Side chain changes in a nanobody against a Microbacteriaceae polyketide cyclase

The target was a polyketide cyclase / dehydrase and lipid transport protein from Microbacteriaceae.

Target sequence: MEYVRSINVAGPIDQVASLYVDMALWPEWQPELLSVEVLEGAPPATGGRSRLTYRRGRGTMVMTESISLSDLPGTWNAVYEAPGIHNICDTRFVAVDAHTTLVEQRNVFRLSGMMRIVGVLFRNAFPHETQKSLRIYKGFVEKRLGTTP

Starting nanobody, numbered sequentially along the chain: QVQLVESGGGLVQAGGSLRLSCAASGSTSGIGLTGWYRQAPGKQRELVAAINTDGRTEYADSVKGRFTISRGNAKNTVYLQMNSLSVEDTAVYYCAAFELYTGGRLPPYPLDSYWGQGTQVTVSS

The predicted pose of the binder on its target:
Amino acid sequence: MEYVRSINVAGPIDQVASLYVDMALWPEWQPELLSVEVLEGAPPATGGRSRLTYRRGRGTMVMTESISLSDLPGTWNAVYEAPGIHNICDTRFVAVDAHTTLVEQRNVFRLSGMMRIVGVLFRNAFPHETQKSLRIYKGFVEKRLGTTP
Amino acid sequence: QVQLVESGGGLVQAGGSLRLSCAASGSTSGIGLTGWYRQAPGKQRELVAAINTDGRTEYADSVKGRFTISRGNAKNTVYLQMNSLSVEDTAVYYCAAFELYTGGRLPPYPLDSYWGQGTQVTVSS
């Protein structure tokens, strides 16, 4: 499964990109995120690896994040892995102008086991959740930068 | 919690039909996916059929066209109609229900699952 979603964020590209990858700020726009544990390297740099723990219903979901390419402010590519999920998430930042940044995410999902069934039956949920996350991120950045229209 | 009770298993001749029922009770409002799984002796448990809350269905290739999953009028019962049975369909059949959590930036993931006790289906040649 592969799709692209994007959103315009009111802010200069350098500030938008730096806020996206600032792990200390992730709980402010990802309320389900319970912890981040660095496993290898120096995230957000290329080669960084982290264990992410999310609240999911009454339990938790653990993901491994591996940063495959960090070329900021323009590119931040990562791979996410959890039981039955292999997700390539390539993020691009493009300056639309000095005050507006396009944030574009390409997602590839390779699903197995039970997640393959979920992927078929709930196919539309994956792009929807990506767009929802981008909207939450936009709101966080614009509020923090004072750029909300 | 959710309890699942299967019924309808038994012995049937090849070419025959059976209808399995799965009755759910308890706190069922969070169930997003219900399915039938089977396990033959010495084999791994495999998906047979699944149905979500909006009535979309999925089938294993080995049963497609012969088996039908459906939801009853009360919405708490799921059925598996099994037609044109063969000896390869002999297995313990399990009903399973999954709570699907959708939130944050993660895809829908089945965090909590409930399983029935299993019902034996035996197809004689």
């Amino acid at each position: 499964m592969e799709y692209v979603r994007s959103i315009n964020v009111a802010g200069p590209i350098d500030q938008v990109a730096s806020l996206y990858v600032d792990m200390a700020l992730w709980p402010e726009w990802q309320p389900e995120l319970l912890s981040v544990e660095v496993l290898e390297g120096a995230p957000p740099a290329t080669g960084g690896r982290s264990r992410l723990t999310y609240r999911r219903g009454r339990g938790t979901m653990v993901m491994t994040e591996s940063i495959s390419l960090s070329d900021l402010p323009g590119t931040w590519n990562a791979v996410y892995e959890a039981p039955g999920i292999h997700n390539i998430c390539d993020t691009r930042f493009v300056a639309v102008d000095a005050h507006t940044t396009l944030v574009e995410q390409r997602n590839v999902f390779r699903l197995s086991g039970m997640m393959r069934i979920v992927g078929v039956l709930f196919r539309n949920a994956f792009p929807h959740e990506t767009q929802k996350s981008l909207r939450i991120y936009k709101g966080f950045v614009e509020k923090r930068l004072g750029t909300t229209p | 919690q959710v309890q699942l009770v299967e019924s309808g298993g038994g012995l049937v001749q090849a070419g025959g039909s059976l209808r399995l029922s799965c009755a759910a009770s308890g706190s069922t409002s969070g169930i997003g996916l219900t399915g039938w799984y089977r396990q033959a002796p010495g084999k791994q448990r495999e998906l047979v059929a699944a149905i979500n809350t909006d009535g979309r269905t999925e089938y294993a290739d080995s049963v497609k066209g012969r088996f039908t999953i459906s939801r009853g009028n009360a919405k708490n019962t799921v059925y598996l109609q099994m037609n044109s049975l063969s000896v390869e369909d002999t297995a313990v059949y399990y009903c399973a229900a999954f709570e699907l959590y959708t939130g944050g930036r993660l895809p829908p993931y089945p965090l909590d699952s409930y399983w029935g006790q299993g019902t034996q289906v035996t197809v004689s040649s």

All structures and outcomes here are computed predictions, untested by experiment.

In the first trial, N52M and R105Y together produced looser predicted binding than the starting design, which remained the current lead. The binder's Asn52, in CDR2, had hydrogen-bonded to the backbone of target Leu121, and its Arg105, in CDR3, to target Gln30 and Tyr54. The variant could not be placed reliably, and neither mutation could be blamed alone.

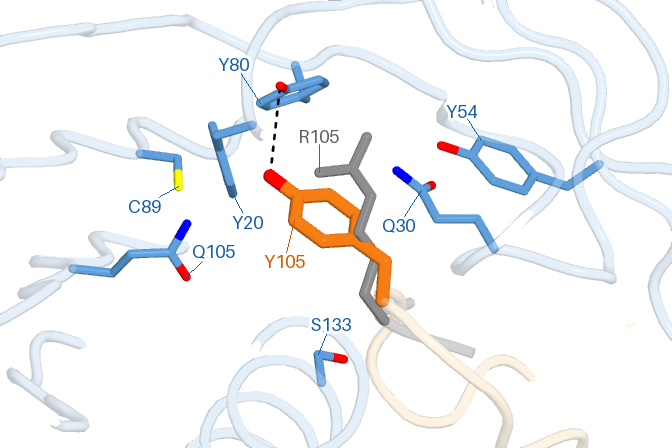
R105Y near target Gln30, Tyr54 and Tyr80, with the old side chain gray, the new one orange and target residues blue. Only one of the repeated predictions is pictured each time, with dashes for its possible hydrogen bonds; the text goes by what most predictions agree on, which may be fewer bonds.

In the second trial, L106F did not appreciably alter predicted binding. Leucine at this CDR3 position lay against target Tyr54, Arg56 and Met63, and phenylalanine kept Tyr54 and Met63. The patch seemed to accept a larger hydrophobic group without rewarding it, and Leu106 stayed.

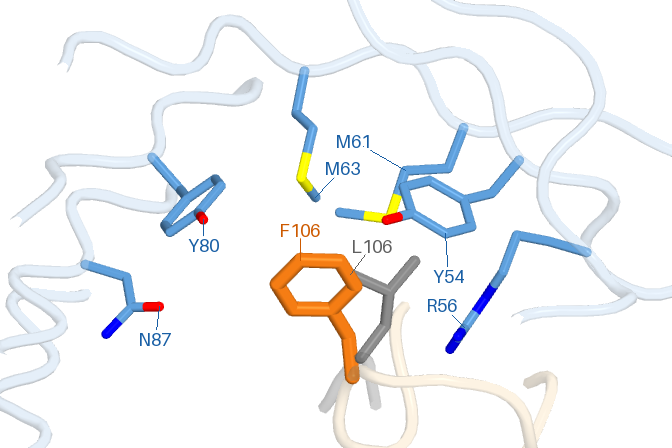
L106F beside target Tyr54, Arg56 and Met63.

The E58D and Y101M variant probably bound about as well as the current lead, by prediction, and was set aside. In CDR2, Asp58 still met target Leu121 and added Val120. In CDR3, Met101 lost the tyrosine's packing against target Arg56 and Gly57 but kept its backbone hydrogen bond to Arg56, which requires no aromatic ring.

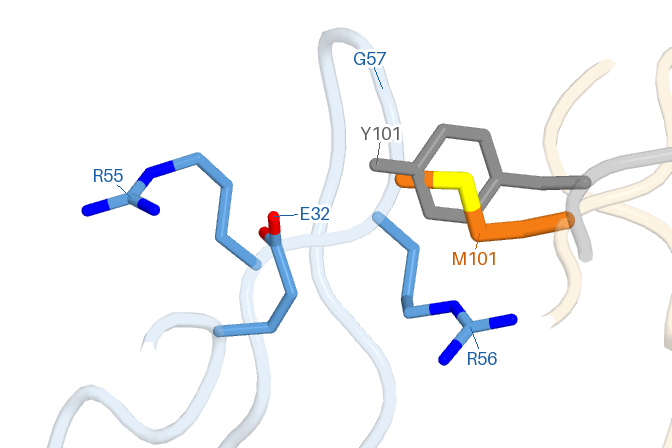
Y101M near target Glu32, Arg56 and Gly57.

Next came P107Q with P108D, and predicted affinity worsened. These CDR3 prolines had rested on a nonpolar patch formed by target Phe109, Ala125 and Phe126. No dependable pose emerged, but polar replacements plausibly suited that patch poorly and made the loop more flexible. Both prolines were retained.

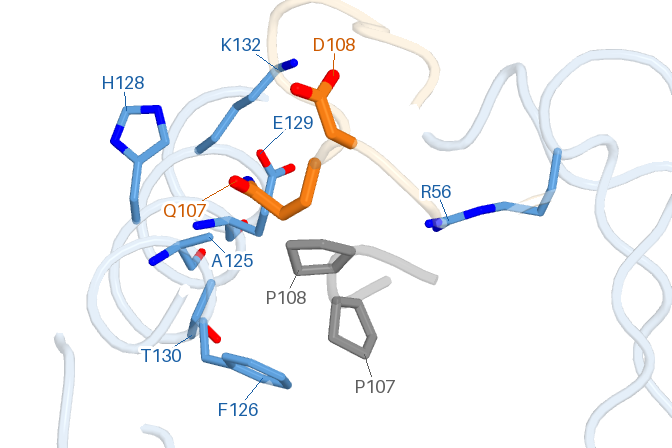
P107Q and P108D laid onto the earlier pose, near target Arg56, Ala125 and Phe126.

The modelled grip of the G104R and D112W variant neither tightened nor loosened, and the current lead stood. Both CDR3 positions had only grazed the target. Arg104 now reached target Ile136 and Trp112 lay against target Arg58, while packing on target Tyr80 and Met63 was lost elsewhere, perhaps cancelling any gain.

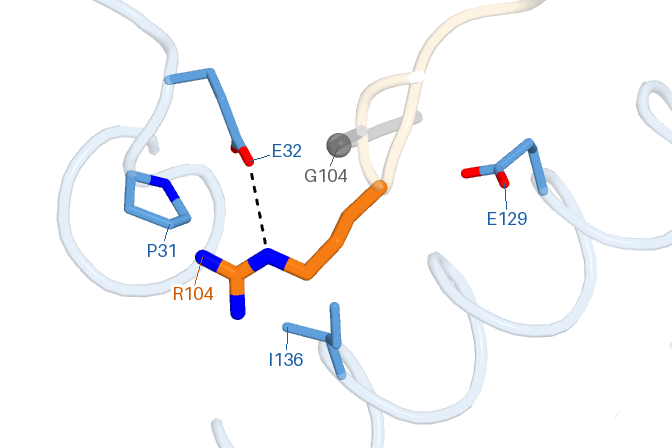
G104R near target Glu32, Glu129 and Ile136.

L100V appeared beneficial to predicted binding and entered the current lead. Both side chains at this CDR3 position touched target Phe122, in a helix. With valine, binder Leu33, Asn52 and Pro108 gained packing on target Met114, Leu121 and Phe122, respectively, although contacts with target Met63 and Ala125 lapsed. The shorter side chain may have let its neighbours settle closer to the helical surface.

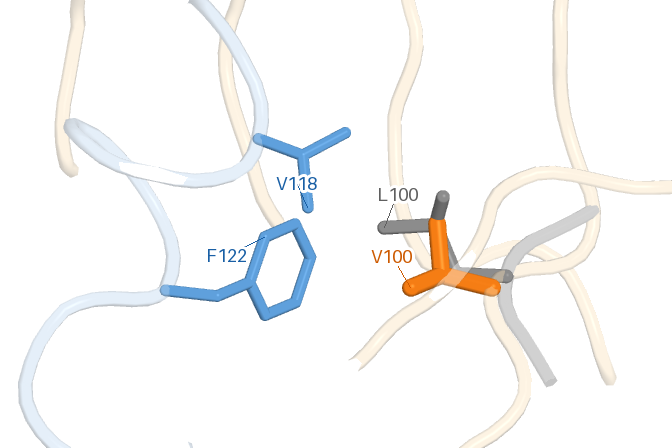
L100V beside target Val118 and Phe122.

R56W and Y101N in the binder produced far looser predicted binding than the current lead and were dropped. The binder's own Arg56, in CDR2, had touched target Leu121 near the like charge of target Arg123, while its Tyr101 lay against target Arg56. Tryptophan's bulk or the loss of the tyrosine ring may have outweighed any relief of repulsion, but there was no reliable pose to tell.

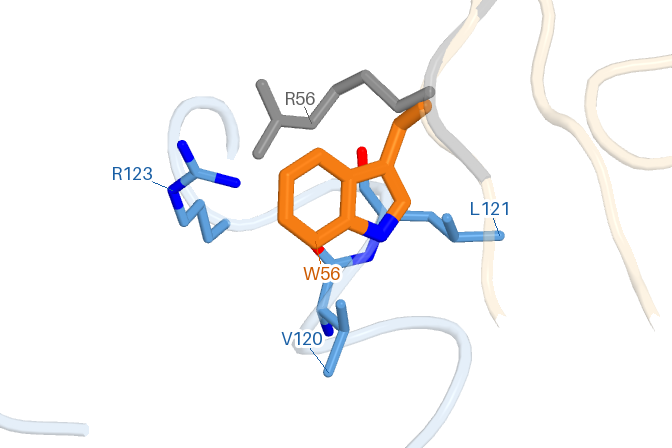
Binder R56W laid onto the earlier pose, near target Val120, Leu121 and Arg123.

In the eighth trial, V100A with Y109W sharply reduced predicted binding, and neither was kept. Binder Val100 had contacted target Phe122, and Tyr109, also in CDR3, had met target Met61, Ile85 and Met115. Alanine might have been too small or tryptophan too large; the variant's placement was uncertain, and the effects could not be separated.

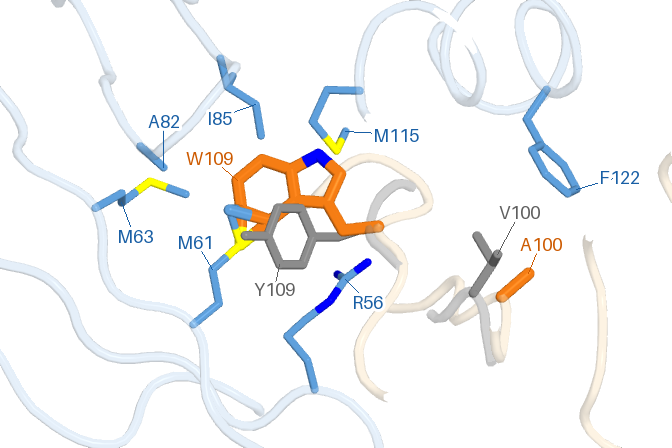
Y109W and V100A with target Met61, Ile85, Met115 and Phe122.

The L106H variant was predicted to bind about equally and was not adopted. Histidine added a hydrogen bond to target Tyr54 and packing on Met63, but the backbones of binder Gly103 and Pro107 lost their bonds to target Arg56. The new polar contact seemed to be offset elsewhere in the loop.

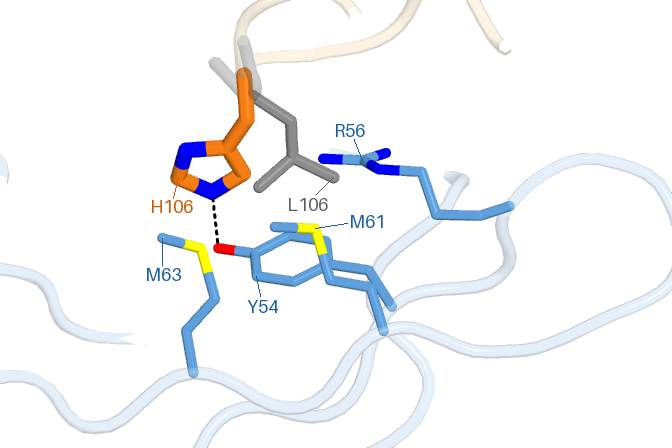
L106H beside target Tyr54, Arg56 and Met63.

The tenth trial introduced P107L, and predicted affinity was maintained. Leucine preserved the backbone bond to target Arg56 and the packing on Phe109 and Phe126, and also reached Ile85. Nonpolar character therefore seemed to matter more here than the proline ring itself. The current lead kept Pro107.

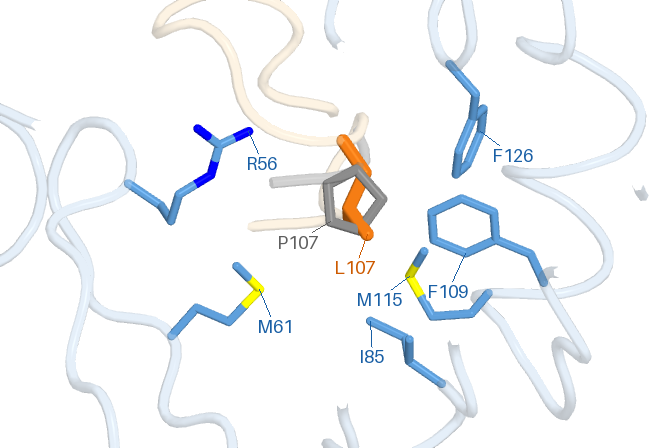
P107L among target Ile85, Phe109 and Phe126.

The computed grip of the Y109L variant loosened, so it was discarded. The binder's tyrosine had spanned target Met61, Ile85 and Met115, whereas leucine gave no trustworthy pose. Hydrophobicity alone was apparently insufficient, despite these nonpolar neighbours.

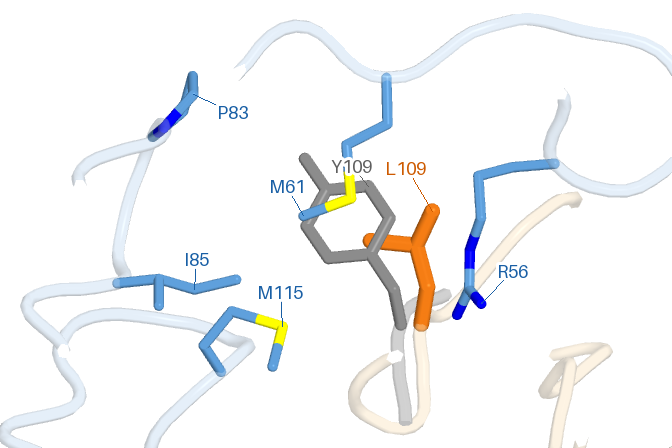
Y109L near target Met61, Ile85 and Met115.

Y109T appeared favorable to predicted binding and was carried forward. Threonine retained only target Met61 among the tyrosine's partners, while binder Leu106 regained target Met63. These contacts do not readily explain the gain. Given the leucine result, a small, beta-branched side chain with a hydroxyl may have suited the loop better.

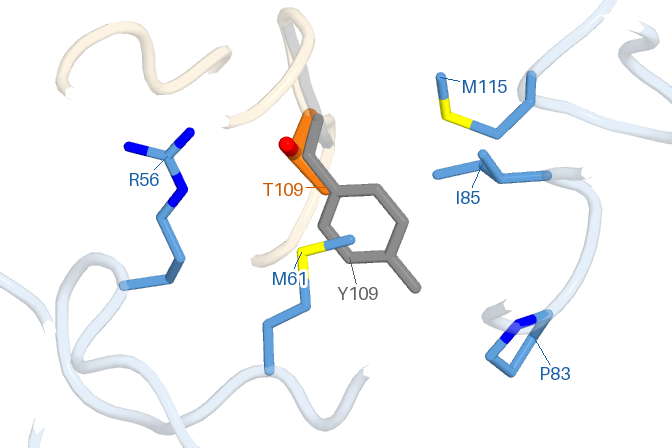
Y109T near target Arg56, Met61 and Ile85.

N52Y produced much looser predicted binding than the current lead and was rejected. Binder Asn52 had fitted against target Leu121 and Phe122 while bonding to the Leu121 backbone. The tyrosine variant could not be positioned with confidence, possibly because its ring was too large for so close an approach.

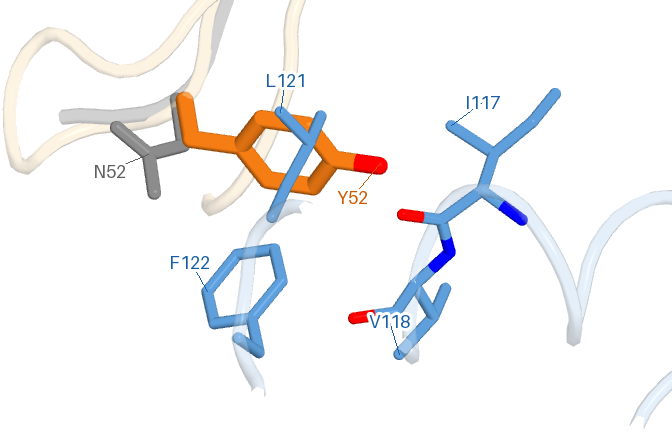
N52Y laid onto the earlier pose, beside target Leu121 and Phe122.

In the fourteenth trial, E58L with R105S greatly boosted predicted binding, and both joined the current lead. Binder Glu58 had formed a salt bridge with target Arg116 and touched Leu121; leucine instead covered Ile117 and Val120, a natural match for those nonpolar helical residues. Binder Arg105 had engaged target Gln30, Glu65 and Tyr80, whereas the small serine sat against Ser133. Binder Tyr101 also gained a hydrogen bond to target Glu32. The pair thus improved the design despite giving up salt bridges, though neither mutation could be credited separately.

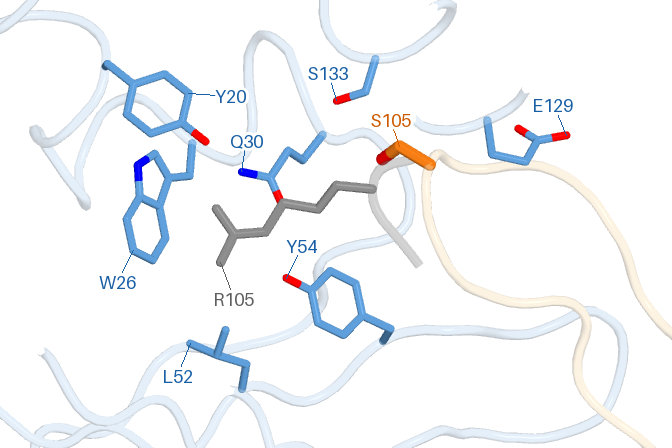
R105S near target Gln30, Tyr54 and Ser133.

The T109P variant probably bound far worse, according to the prediction, and Thr109 stayed. In the current lead, this threonine now hydrogen-bonded to target Arg56 and touched both Arg56 and Met61. Proline lacks a hydroxyl and constrains the backbone, either of which might explain why no convincing complex emerged.

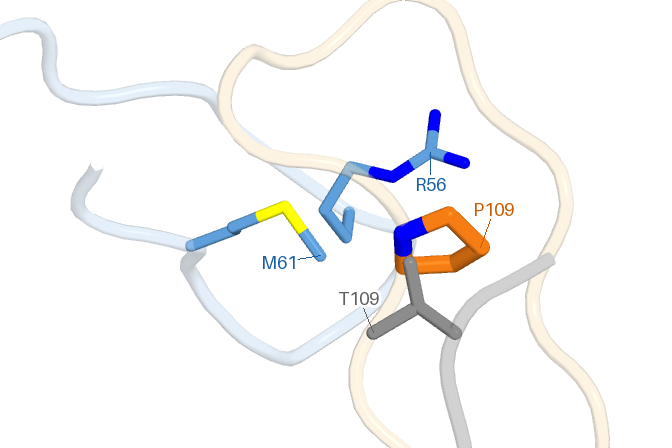
T109P laid onto the earlier pose, beside target Arg56 and Met61.

With F98Y, predicted affinity held steady. Either ring at this CDR3 position rested on target Met114, and the added hydroxyl found no evident partner. Phe98 was retained.

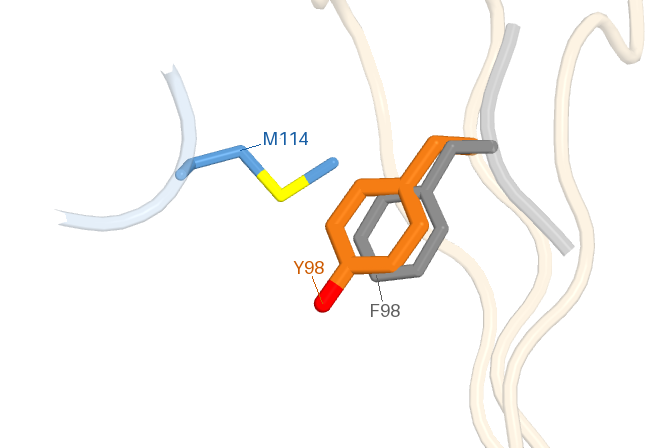
F98Y beside target Met114.

The modelled grip of the N52T variant was essentially unchanged, and Asn52 remained. Threonine still touched target Leu121 and Phe122 but made no bond to the Leu121 backbone. Read alongside N52Y, this suggested that compact size mattered more here than the hydrogen bond.

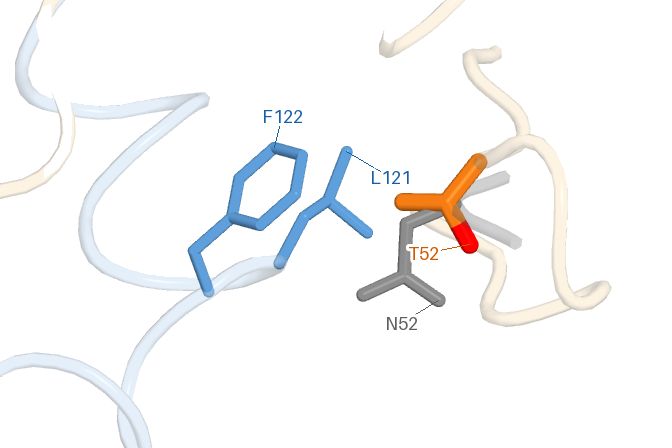
N52T beside target Leu121 and Phe122.

G32I appeared strongly detrimental to predicted binding and was not kept. Gly32, in CDR1, had scarcely reached target Phe122. Isoleucine packed against it, while binder Tyr101 lost its bond to target Glu32. These changes hardly account for so large a decline; the branched side chain may have disturbed a loop shape that glycine allowed.

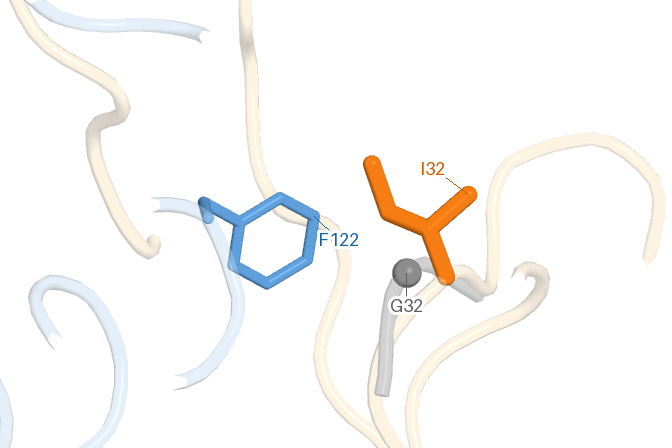
G32I beside target Phe122.

The best design overall carried E58L, L100V, R105S and Y109T. It had a confidently modelled interface and was predicted to bind far better than the start.

Final sequence: QVQLVESGGGLVQAGGSLRLSCAASGSTSGIGLTGWYRQAPGKQRELVAAINTDGRTLYADSVKGRFTISRGNAKNTVYLQMNSLSVEDTAVYYCAAFEVYTGGSLPPTPLDSYWGQGTQVTVSS

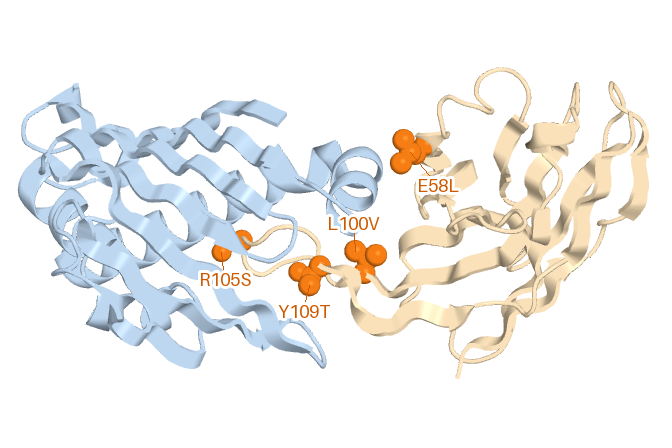
The final complex, with the target pale blue, the binder pale orange and side chains that differ from the start as orange spheres.

The predictions favored a binder that covered the target's helical surface from Met114 to Phe126 with nonpolar side chains: Leu33, Leu47, Leu58, Phe98, Val100 and the prolines at 107, 108 and 110. Valine was preferred to leucine at 100, while 107 also accepted leucine and 98 tyrosine. Alongside this patch, CDR3 held target Arg56 through hydrogen bonds from Thr109 and the backbones of Gly103 and Pro107, with binder Tyr101 and Leu106 packed around it.

They also favored compact residues at several binder positions: glycine at 32, asparagine or threonine at 52, threonine at 109, and serine at 105 when paired with Leu58. They disfavored isoleucine at 32, tyrosine at 52, leucine or proline at 109, and polar replacement of Pro107 and Pro108 together. Extra bulk at 104, 106 and 112 brought no predicted advantage.